The binder is a nanobody, and the surface it covers on the ribonuclease P protein component combines a strand bearing aromatic side chains with nearby helices and loops. Every structure and binding effect here comes from computation rather than experiment.

Target sequence: MNTFKKEERLCSRKSLDLLFKNGSSFLLYPYRISYLFVSEAQRFPVQVVINVAKKRYKRAVDRNLIKRRIREAYRLQKEQELYTLLPGNNPLLLLSVQFVGKKIYDFSFLEKKLSAAFKRLTADLEVKKPNTGKSDEGN

Starting nanobody: QVQLVETGGGLVQPGGSLRLSCTASGFTLSDNIVTWYRQAPGKQRELVAVIGRSGSFTNYTDSVRGRFTISRDNTKNMVYLQMNSLKPEDTAVYYCNVPRNDSWGQGTQVTVSS

Predicted structure:
Amino acid sequence: MNTFKKEERLCSRKSLDLLFKNGSSFLLYPYRISYLFVSEAQRFPVQVVINVAKKRYKRAVDRNLIKRRIREAYRLQKEQELYTLLPGNNPLLLLSVQFVGKKIYDFSFLEKKLSAAFKRLTADLEVKKPNTGKSDEGN
Amino acid sequence: QVQLVETGGGLVQPGGSLRLSCTASGFTLSDNIVTWYRQAPGKQRELVAVIGRSGSFTNYTDSVRGRFTISRDNTKNMVYLQMNSLKPEDTAVYYCNVPRNDSWGQGTQVTVSS
Repeated sequence: MNTFKKEERLCSRKSLDLLFKNGSSFLLYPYRISYLFVSEAQRFPVQVVINVAKKRYKRAVDRNLIKRRIREAYRLQKEQELYTLLPGNNPLLLLSVQFVGKKIYDFSFLEKKLSAAFKRLTADLEVKKPNTGKSDEGN
Repeated sequence: QVQLVETGGGLVQPGGSLRLSCTASGFTLSDNIVTWYRQAPGKQRELVAVIGRSGSFTNYTDSVRGRFTISRDNTKNMVYLQMNSLKPEDTAVYYCNVPRNDSWGQGTQVTVSS
């Protein structure tokens, strides 16, 4: 149910270069969200990378703690809060979730803010069917 | 029943411009994400641009970024693709698509040649 497979992770150097060269972005503290649709059919609608900048968090243990918490928040909400609201798995969405927070936040804060970031990202993208579509406004 | 209609294609010289339009019969475009795809002879269909429901979200494939602009006028229920600085490699049939319905039109031919 709440899996996070390697095909859902953005690892390709070519795709990362495209995302950061050509992608759109917005800031919703503590996240900077970057995204780009590409012409590629994949098993999953999104490939995501989760980043914490070395400049702000020099200790690896701190970066890994932040990444682990954000990855868990992503794993728990991606299907209901993001995947079902996208147009499908073609075109593919490349996604970067960059943590830019000034301190290490607990899971609850990170989860709430990630949900808000997804609502902003998907507000224009939501795909609804008449009489059976999902609404995300109540989250 | 549900059909998308693309218009605005034609023959144009390199460096020229065209504006494609997309409208629909049987449903409202303004509540839908709209995509433009193109397919050149002997090639796979490729994504060109994406626009969200309000028009605030837009996205372009690398080969057209800076030259093409997707836009919409929800009061007129229209989606547009403005194509500037056209090149011979832009020659293709252009399709608008609404992913919600998996709806496609017949396409409009764009030919860029001297």

Numbering runs sequentially along each chain, without an antibody scheme. Replaced residues always belong to the binder, and their contact partners to the target. Each mutant is made from the working design, the best so far, and compared with it.

At the start, the binder's framework Leu47 and CDR2 residues Val50, Phe57 and Asn59 gather around target Phe37. The rest of CDR2 meets the target near Asp124, while CDR3 reaches Pro87 and Pro130.

## Mutant 1

Problem: Ile33 in CDR1 rests on Leu125. In CDR2, Arg53 hydrogen-bonds to Ala123 and Asp124 and forms a salt bridge with Glu126, while Phe57 touches Tyr35, Phe37, Asp124 and Leu125. What do Ile33→Tyr, Arg53→Tyr and Phe57→Trp do?

Solution: The mutant is a better predicted binder and becomes the working design. The pose shifts, moving CDR2's backbone hydrogen bonds from Asp124 to Glu126. Tyr33 meets Phe37 and Val127, Tyr53 lies along Glu126 and Lys128 to Pro130, and Trp57 adds a hydrogen bond to Ser24. Broader packing may help, but no single replacement can take the credit.

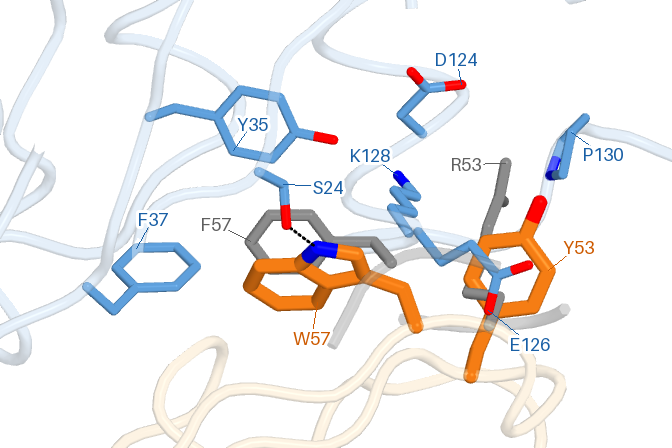
Phe57→Trp and Arg53→Tyr near target Tyr35, Phe37 and Glu126, with old side chains gray, new ones orange and target residues blue. Each close-up shows one of several predicted models, with close polar atoms joined by dashes; a bond that most other predictions lack is treated as absent in the text.

## Mutant 2

Problem: Gly55 in CDR2 grazes Glu126. How does Gly55→Tyr fare?

Solution: Computed binding falls sharply, and no reliable pose emerges. The loop probably needs glycine's small size or backbone freedom.

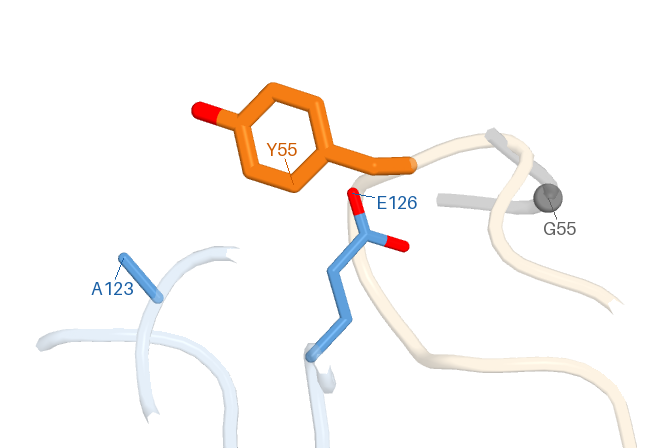
Gly55→Tyr overlaid on the earlier pose, near target Ala123 and Glu126.

## Mutant 3

Problem: Trp57 hydrogen-bonds to Ser24 and sits against Tyr35, Phe37 and Leu125. What follows from the reversion Trp57→Phe?

Solution: It scores far above the working design and takes its place. Phe57 gives up the Ser24 bond, keeps the packing and also touches Glu126. The smaller ring likely fits this hydrophobic patch better.

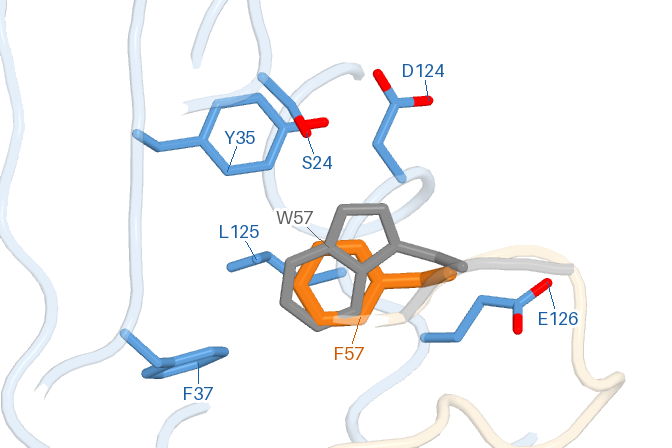
Trp57→Phe among target Ser24, Tyr35, Phe37 and Leu125.

## Mutant 4

Problem: Gly52 in CDR2 brushes Leu125 and Glu126. Tyr53 hydrogen-bonds to Glu126 and packs as far as Pro130, and Arg100 in CDR3 bonds to Leu85's backbone and touches Lys128. What about Gly52→Ile, Tyr53→Phe and Arg100→Tyr?

Solution: This is a much poorer predicted binder, with no dependable pose. Isoleucine may crowd position 52, though the effects cannot be separated.

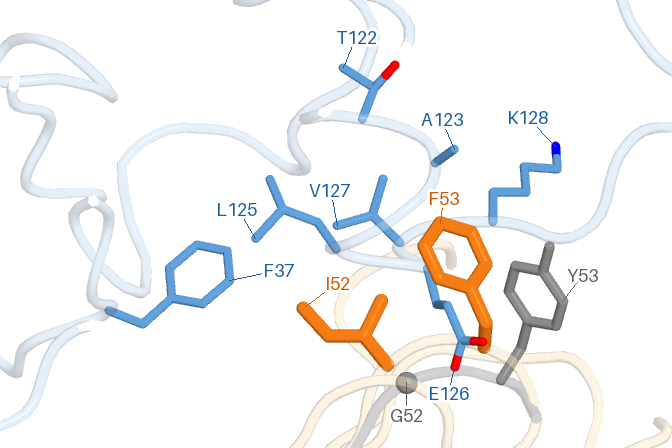
Tyr53→Phe and Gly52→Ile overlaid on the earlier pose, near target Leu125 to Lys128.

## Mutant 5

Problem: Tyr33 now contacts Pro87 and Val127, while Tyr53 and Arg100 sit as before. Where do Tyr33→Asn, Tyr53→Leu and Arg100→Tyr lead?

Solution: The mutant scores far below the working design and cannot be placed with confidence. Polar asparagine may suit its nonpolar neighbours badly, but any of the replacements could be responsible.

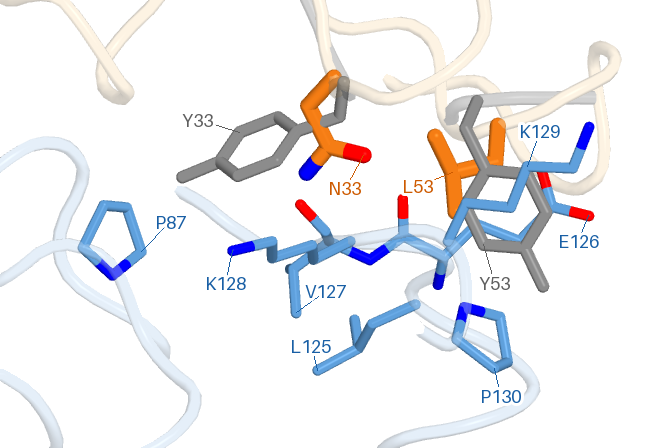
Tyr53→Leu and Tyr33→Asn overlaid on the earlier pose, near target Pro87, Val127 and Lys128.

## Mutant 6

Problem: With Tyr33 against Pro87 and Val127, what does Tyr33→Arg do alone?

Solution: Computed binding drops steeply, leaving the pose uncertain. Burying a charge among nonpolar side chains is the likely cost.

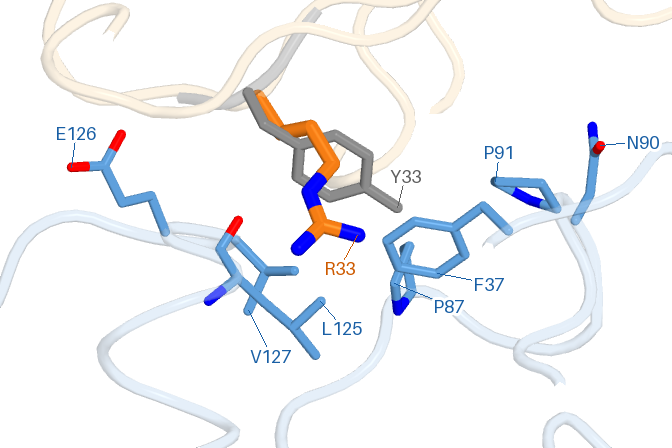
Tyr33→Arg overlaid on the earlier pose, near target Phe37, Pro87 and Val127.

## Mutant 7

Problem: Gly52 makes only glancing contact with Leu125 and Glu126. What is the effect of Gly52→Pro?

Solution: The result is a far poorer predicted binder without a settled pose. Proline adds bulk and restricts the backbone, and either could distort CDR2 beside Glu126.

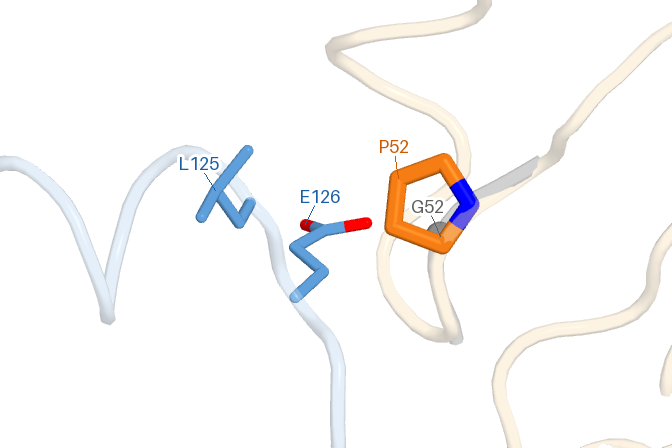
Gly52→Pro overlaid on the earlier pose, beside target Leu125 and Glu126.

## Mutant 8

Problem: Phe57 packs against Tyr35, Phe37, Leu125 and Glu126. Asn59 touches Phe37 and hydrogen-bonds to its backbone. How do Phe57→Tyr and Asn59→Val compare?

Solution: They score well below the working design, with no trustworthy pose. Valine's side chain cannot hydrogen-bond, and tyrosine brings a hydroxyl into a greasy patch, so either may be at fault.

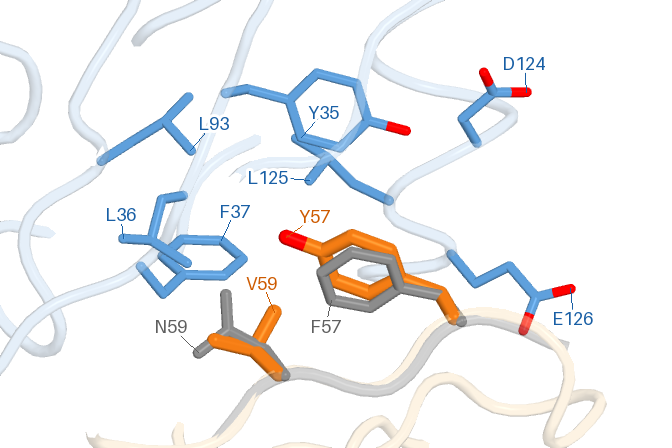
Phe57→Tyr and Asn59→Val overlaid on the earlier pose, near target Tyr35, Phe37 and Leu125.

## Mutant 9

Problem: Ser56 in CDR2 hydrogen-bonds to Glu126 through its backbone. What happens with Ser56→Lys?

Solution: Computed binding goes up, and Lys56 is carried forward. The backbone bond persists, no salt bridge appears, and binder Tyr53 and Arg100 each lose a hydrogen bond. The contacts do not explain the gain.

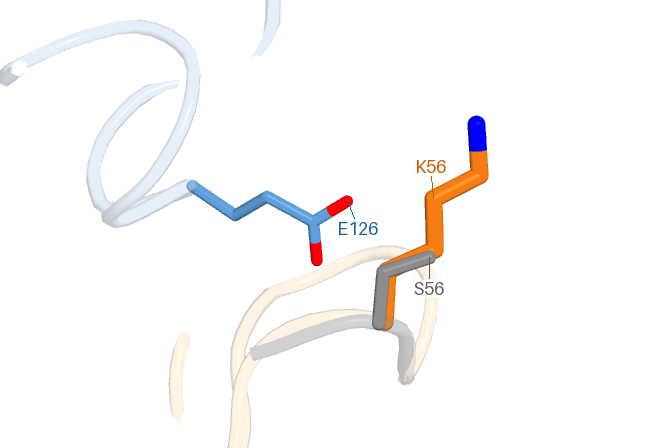
Ser56→Lys beside target Glu126.

## Mutant 10

Problem: Tyr53 lies along Glu126 and Lys128 to Pro130, Lys56 bonds to Glu126, and Arg100 now just grazes Pro87. What comes of Tyr53→Leu, Lys56→Tyr and Arg100→Ile?

Solution: Computed binding goes down heavily, and the pose is unreliable. Losing the broad ring at 53 is one possible cause among several.

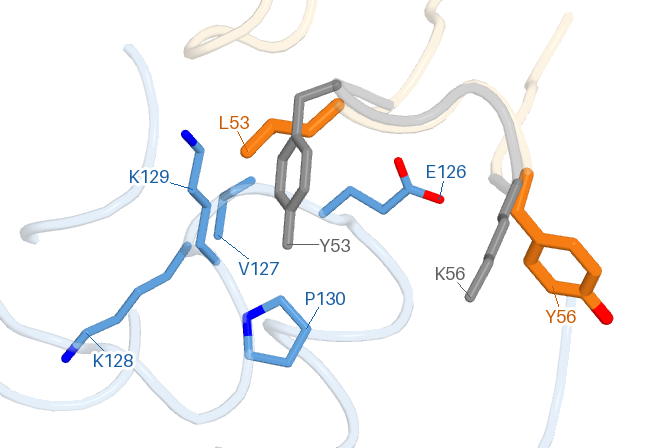
Tyr53→Leu and Lys56→Tyr near target Glu126 to Pro130.

## Mutant 11

Problem: Gly52 skims Leu125 and Glu126, and Pro99 in CDR3 lightly touches Pro87, Asn90 and Pro91. What do Gly52→Arg and Pro99→Val bring?

Solution: The pair gives a much poorer predicted binder with no clear pose. This fits a need for glycine at 52, although valine may also unsettle CDR3.

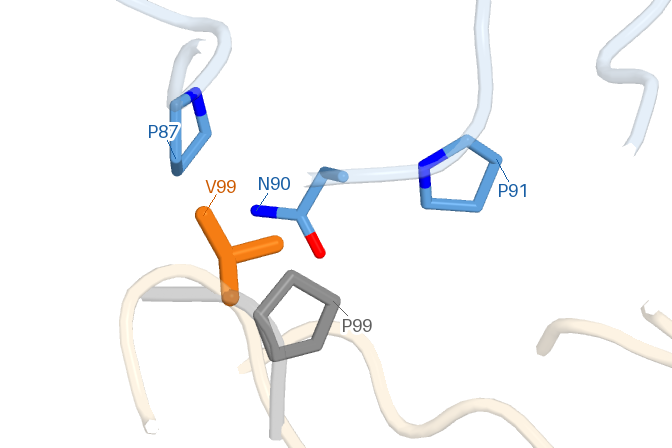
Pro99→Val overlaid on the earlier pose, near target Pro87, Asn90 and Pro91.

## Mutant 12

Problem: Tyr53 and Lys56 both bond to Glu126 through their backbones, and Asp102 in CDR3 brushes Asn89. How do Tyr53→Pro, Lys56→Met and Asp102→Ala fare?

Solution: The mutant scores far below the working design, and no convincing pose is found. Proline lacks a backbone NH and could disrupt the pairing with Glu126, though it is not tested alone.

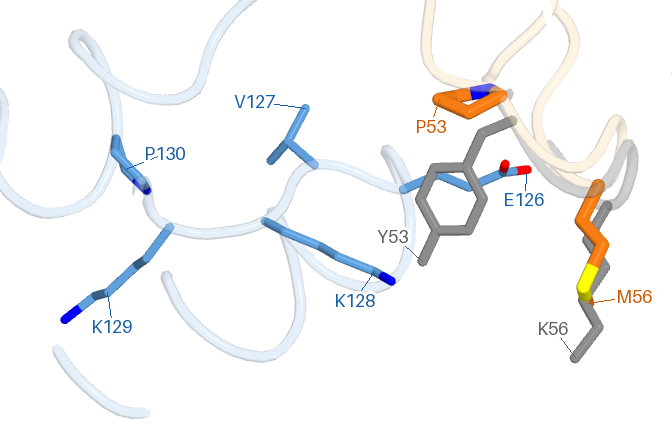
Tyr53→Pro and Lys56→Met near target Glu126 to Pro130.

## Mutant 13

Problem: Phe57 still nestles against Tyr35, Phe37 and Leu125, and Pro99 skirts Pro87 and Pro91. What about Phe57→Tyr with Pro99→Trp?

Solution: Computed binding plunges, and the placement is uncertain. Both mutants carrying Tyr57 do badly, which casts suspicion on its hydroxyl, but bulky Trp99 could equally be the cause here.

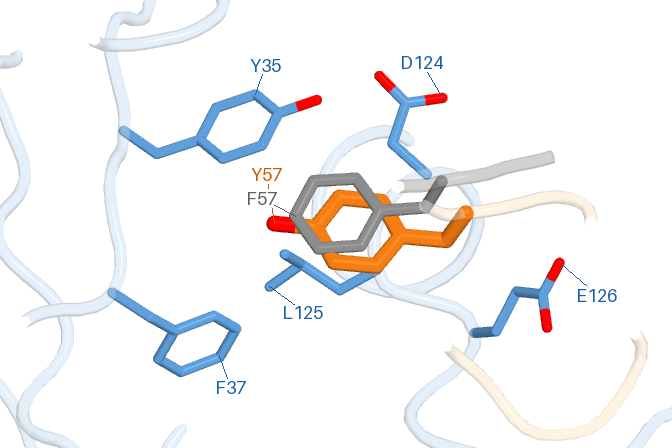
Phe57→Tyr among target Tyr35, Phe37 and Leu125.

## Mutant 14

Problem: In CDR1, Asn32 has no lasting target contact, and Tyr33 now touches only Val127. What follows from Asn32→Tyr and Tyr33→Leu?

Solution: This is a better predicted binder, and both replacements are kept. Leu33 reaches Phe37 as well as Val127, while Tyr32 finds no steady partner. Binder Asp31 moves its salt bridge from Lys129 to Lys128, and Arg100 regains its bond to Leu85. Leucine plausibly fits the hydrophobic gap better, though Tyr32 may contribute indirectly.

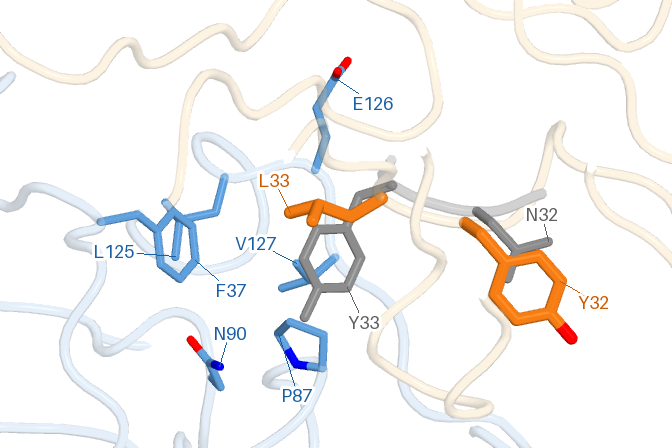
Tyr33→Leu and Asn32→Tyr near target Phe37 and Val127.

## Mutant 15

Problem: Ser54 in CDR2 hydrogen-bonds to Glu126 through both backbone and side chain. What does Ser54→Asn do?

Solution: Computed binding is about level, so Ser54 stays. Asn54 keeps the backbone bond and trades the side-chain bond for packing, suggesting that the backbone matters more.

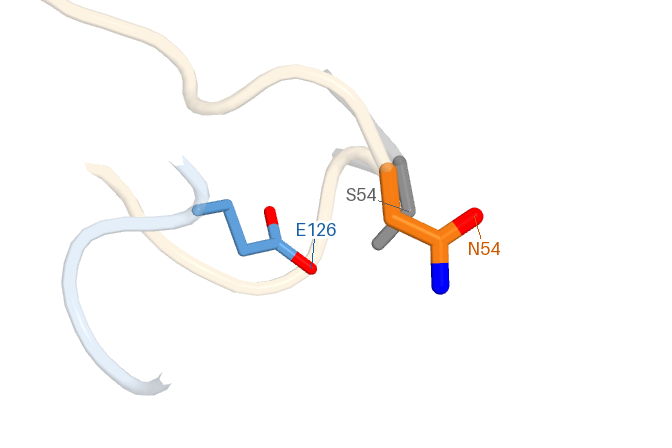
Ser54→Asn beside target Glu126.

## Mutant 16

Problem: Arg100 now hydrogen-bonds to the backbones of Leu85, Leu86, Pro87 and Lys128, and packs against Pro87 and Pro130. How does Arg100→Ser compare?

Solution: It scores below the working design. Ser100 only brushes the two prolines, and is probably too short to bridge these stretches of target backbone.

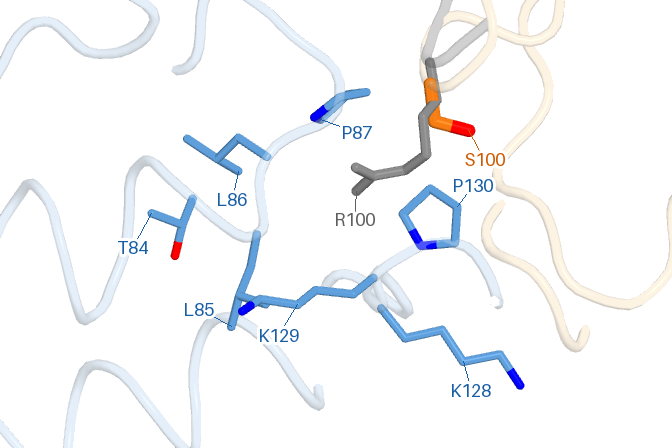
Arg100→Ser near target Leu85, Pro87, Lys128 and Pro130.

## Mutant 17

Problem: Lys56 holds Glu126 through a backbone hydrogen bond. What is the effect of Lys56→Asn?

Solution: The two designs score about the same, and Lys56 remains. Asn56 keeps that bond and adds one from its side chain, so a positive charge seems unnecessary here.

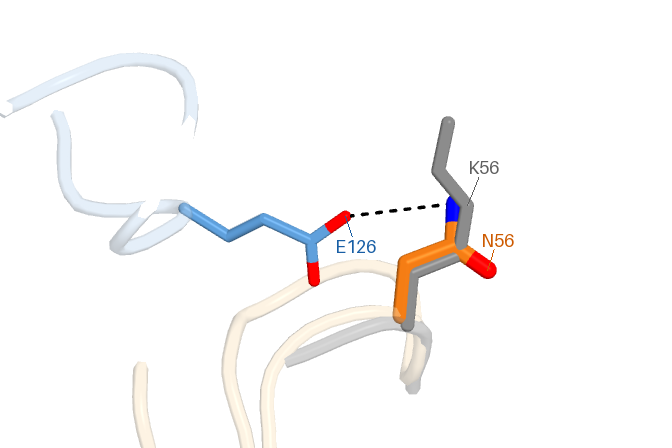
Lys56→Asn beside target Glu126.

## What the target wants

The best design is mutant 14, a far better predicted binder than the start, with a confidently modelled interface. Its net replacements are Asn32→Tyr, Ile33→Leu, Arg53→Tyr and Ser56→Lys.

Final nanobody: QVQLVETGGGLVQPGGSLRLSCTASGFTLSDYLVTWYRQAPGKQRELVAVIGYSGKFTNYTDSVRGRFTISRDNTKNMVYLQMNSLKPEDTAVYYCNVPRNDSWGQGTQVTVSS

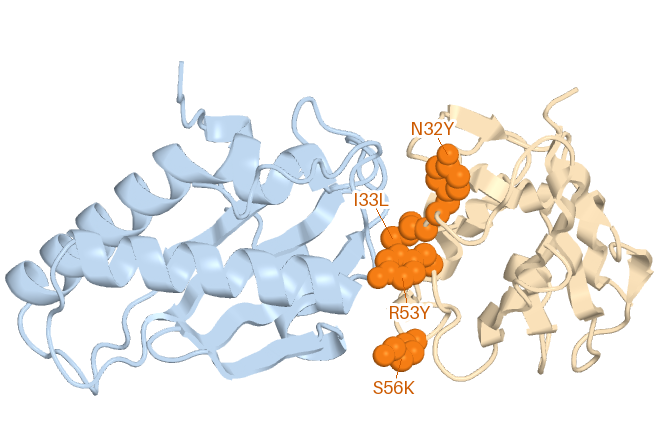
The final complex, with the target pale blue, the binder pale orange and side chains that differ from the start as orange spheres.

The predictions favor hydrophobic cover for target Phe37, Leu125 and Val127, supplied by binder Leu33, Leu47, Val50 and Phe57, with Asn59 bonding to Phe37's backbone. They also favor a CDR2 whose backbone grips target Glu126, with glycine at 52 and 55. Binder position 54 accepts serine or asparagine, and 56 lysine or asparagine. Tyr53 lies along target Glu126 to Lys128, although its contribution is never isolated.

At the edges, long, polar binder Arg100 is favored for reaching the target backbone around Leu85 and Lys128. Binder Asp31 and Asp62 pair with target Lys128 and Lys21, respectively, but are untested.

The clearest things to avoid in the binder are arginine at 33, proline at 52, tyrosine at 55, tryptophan at 57 and serine at 100. Tyr57 and replacements of Pro99 are suspect, having fared poorly only alongside other changes.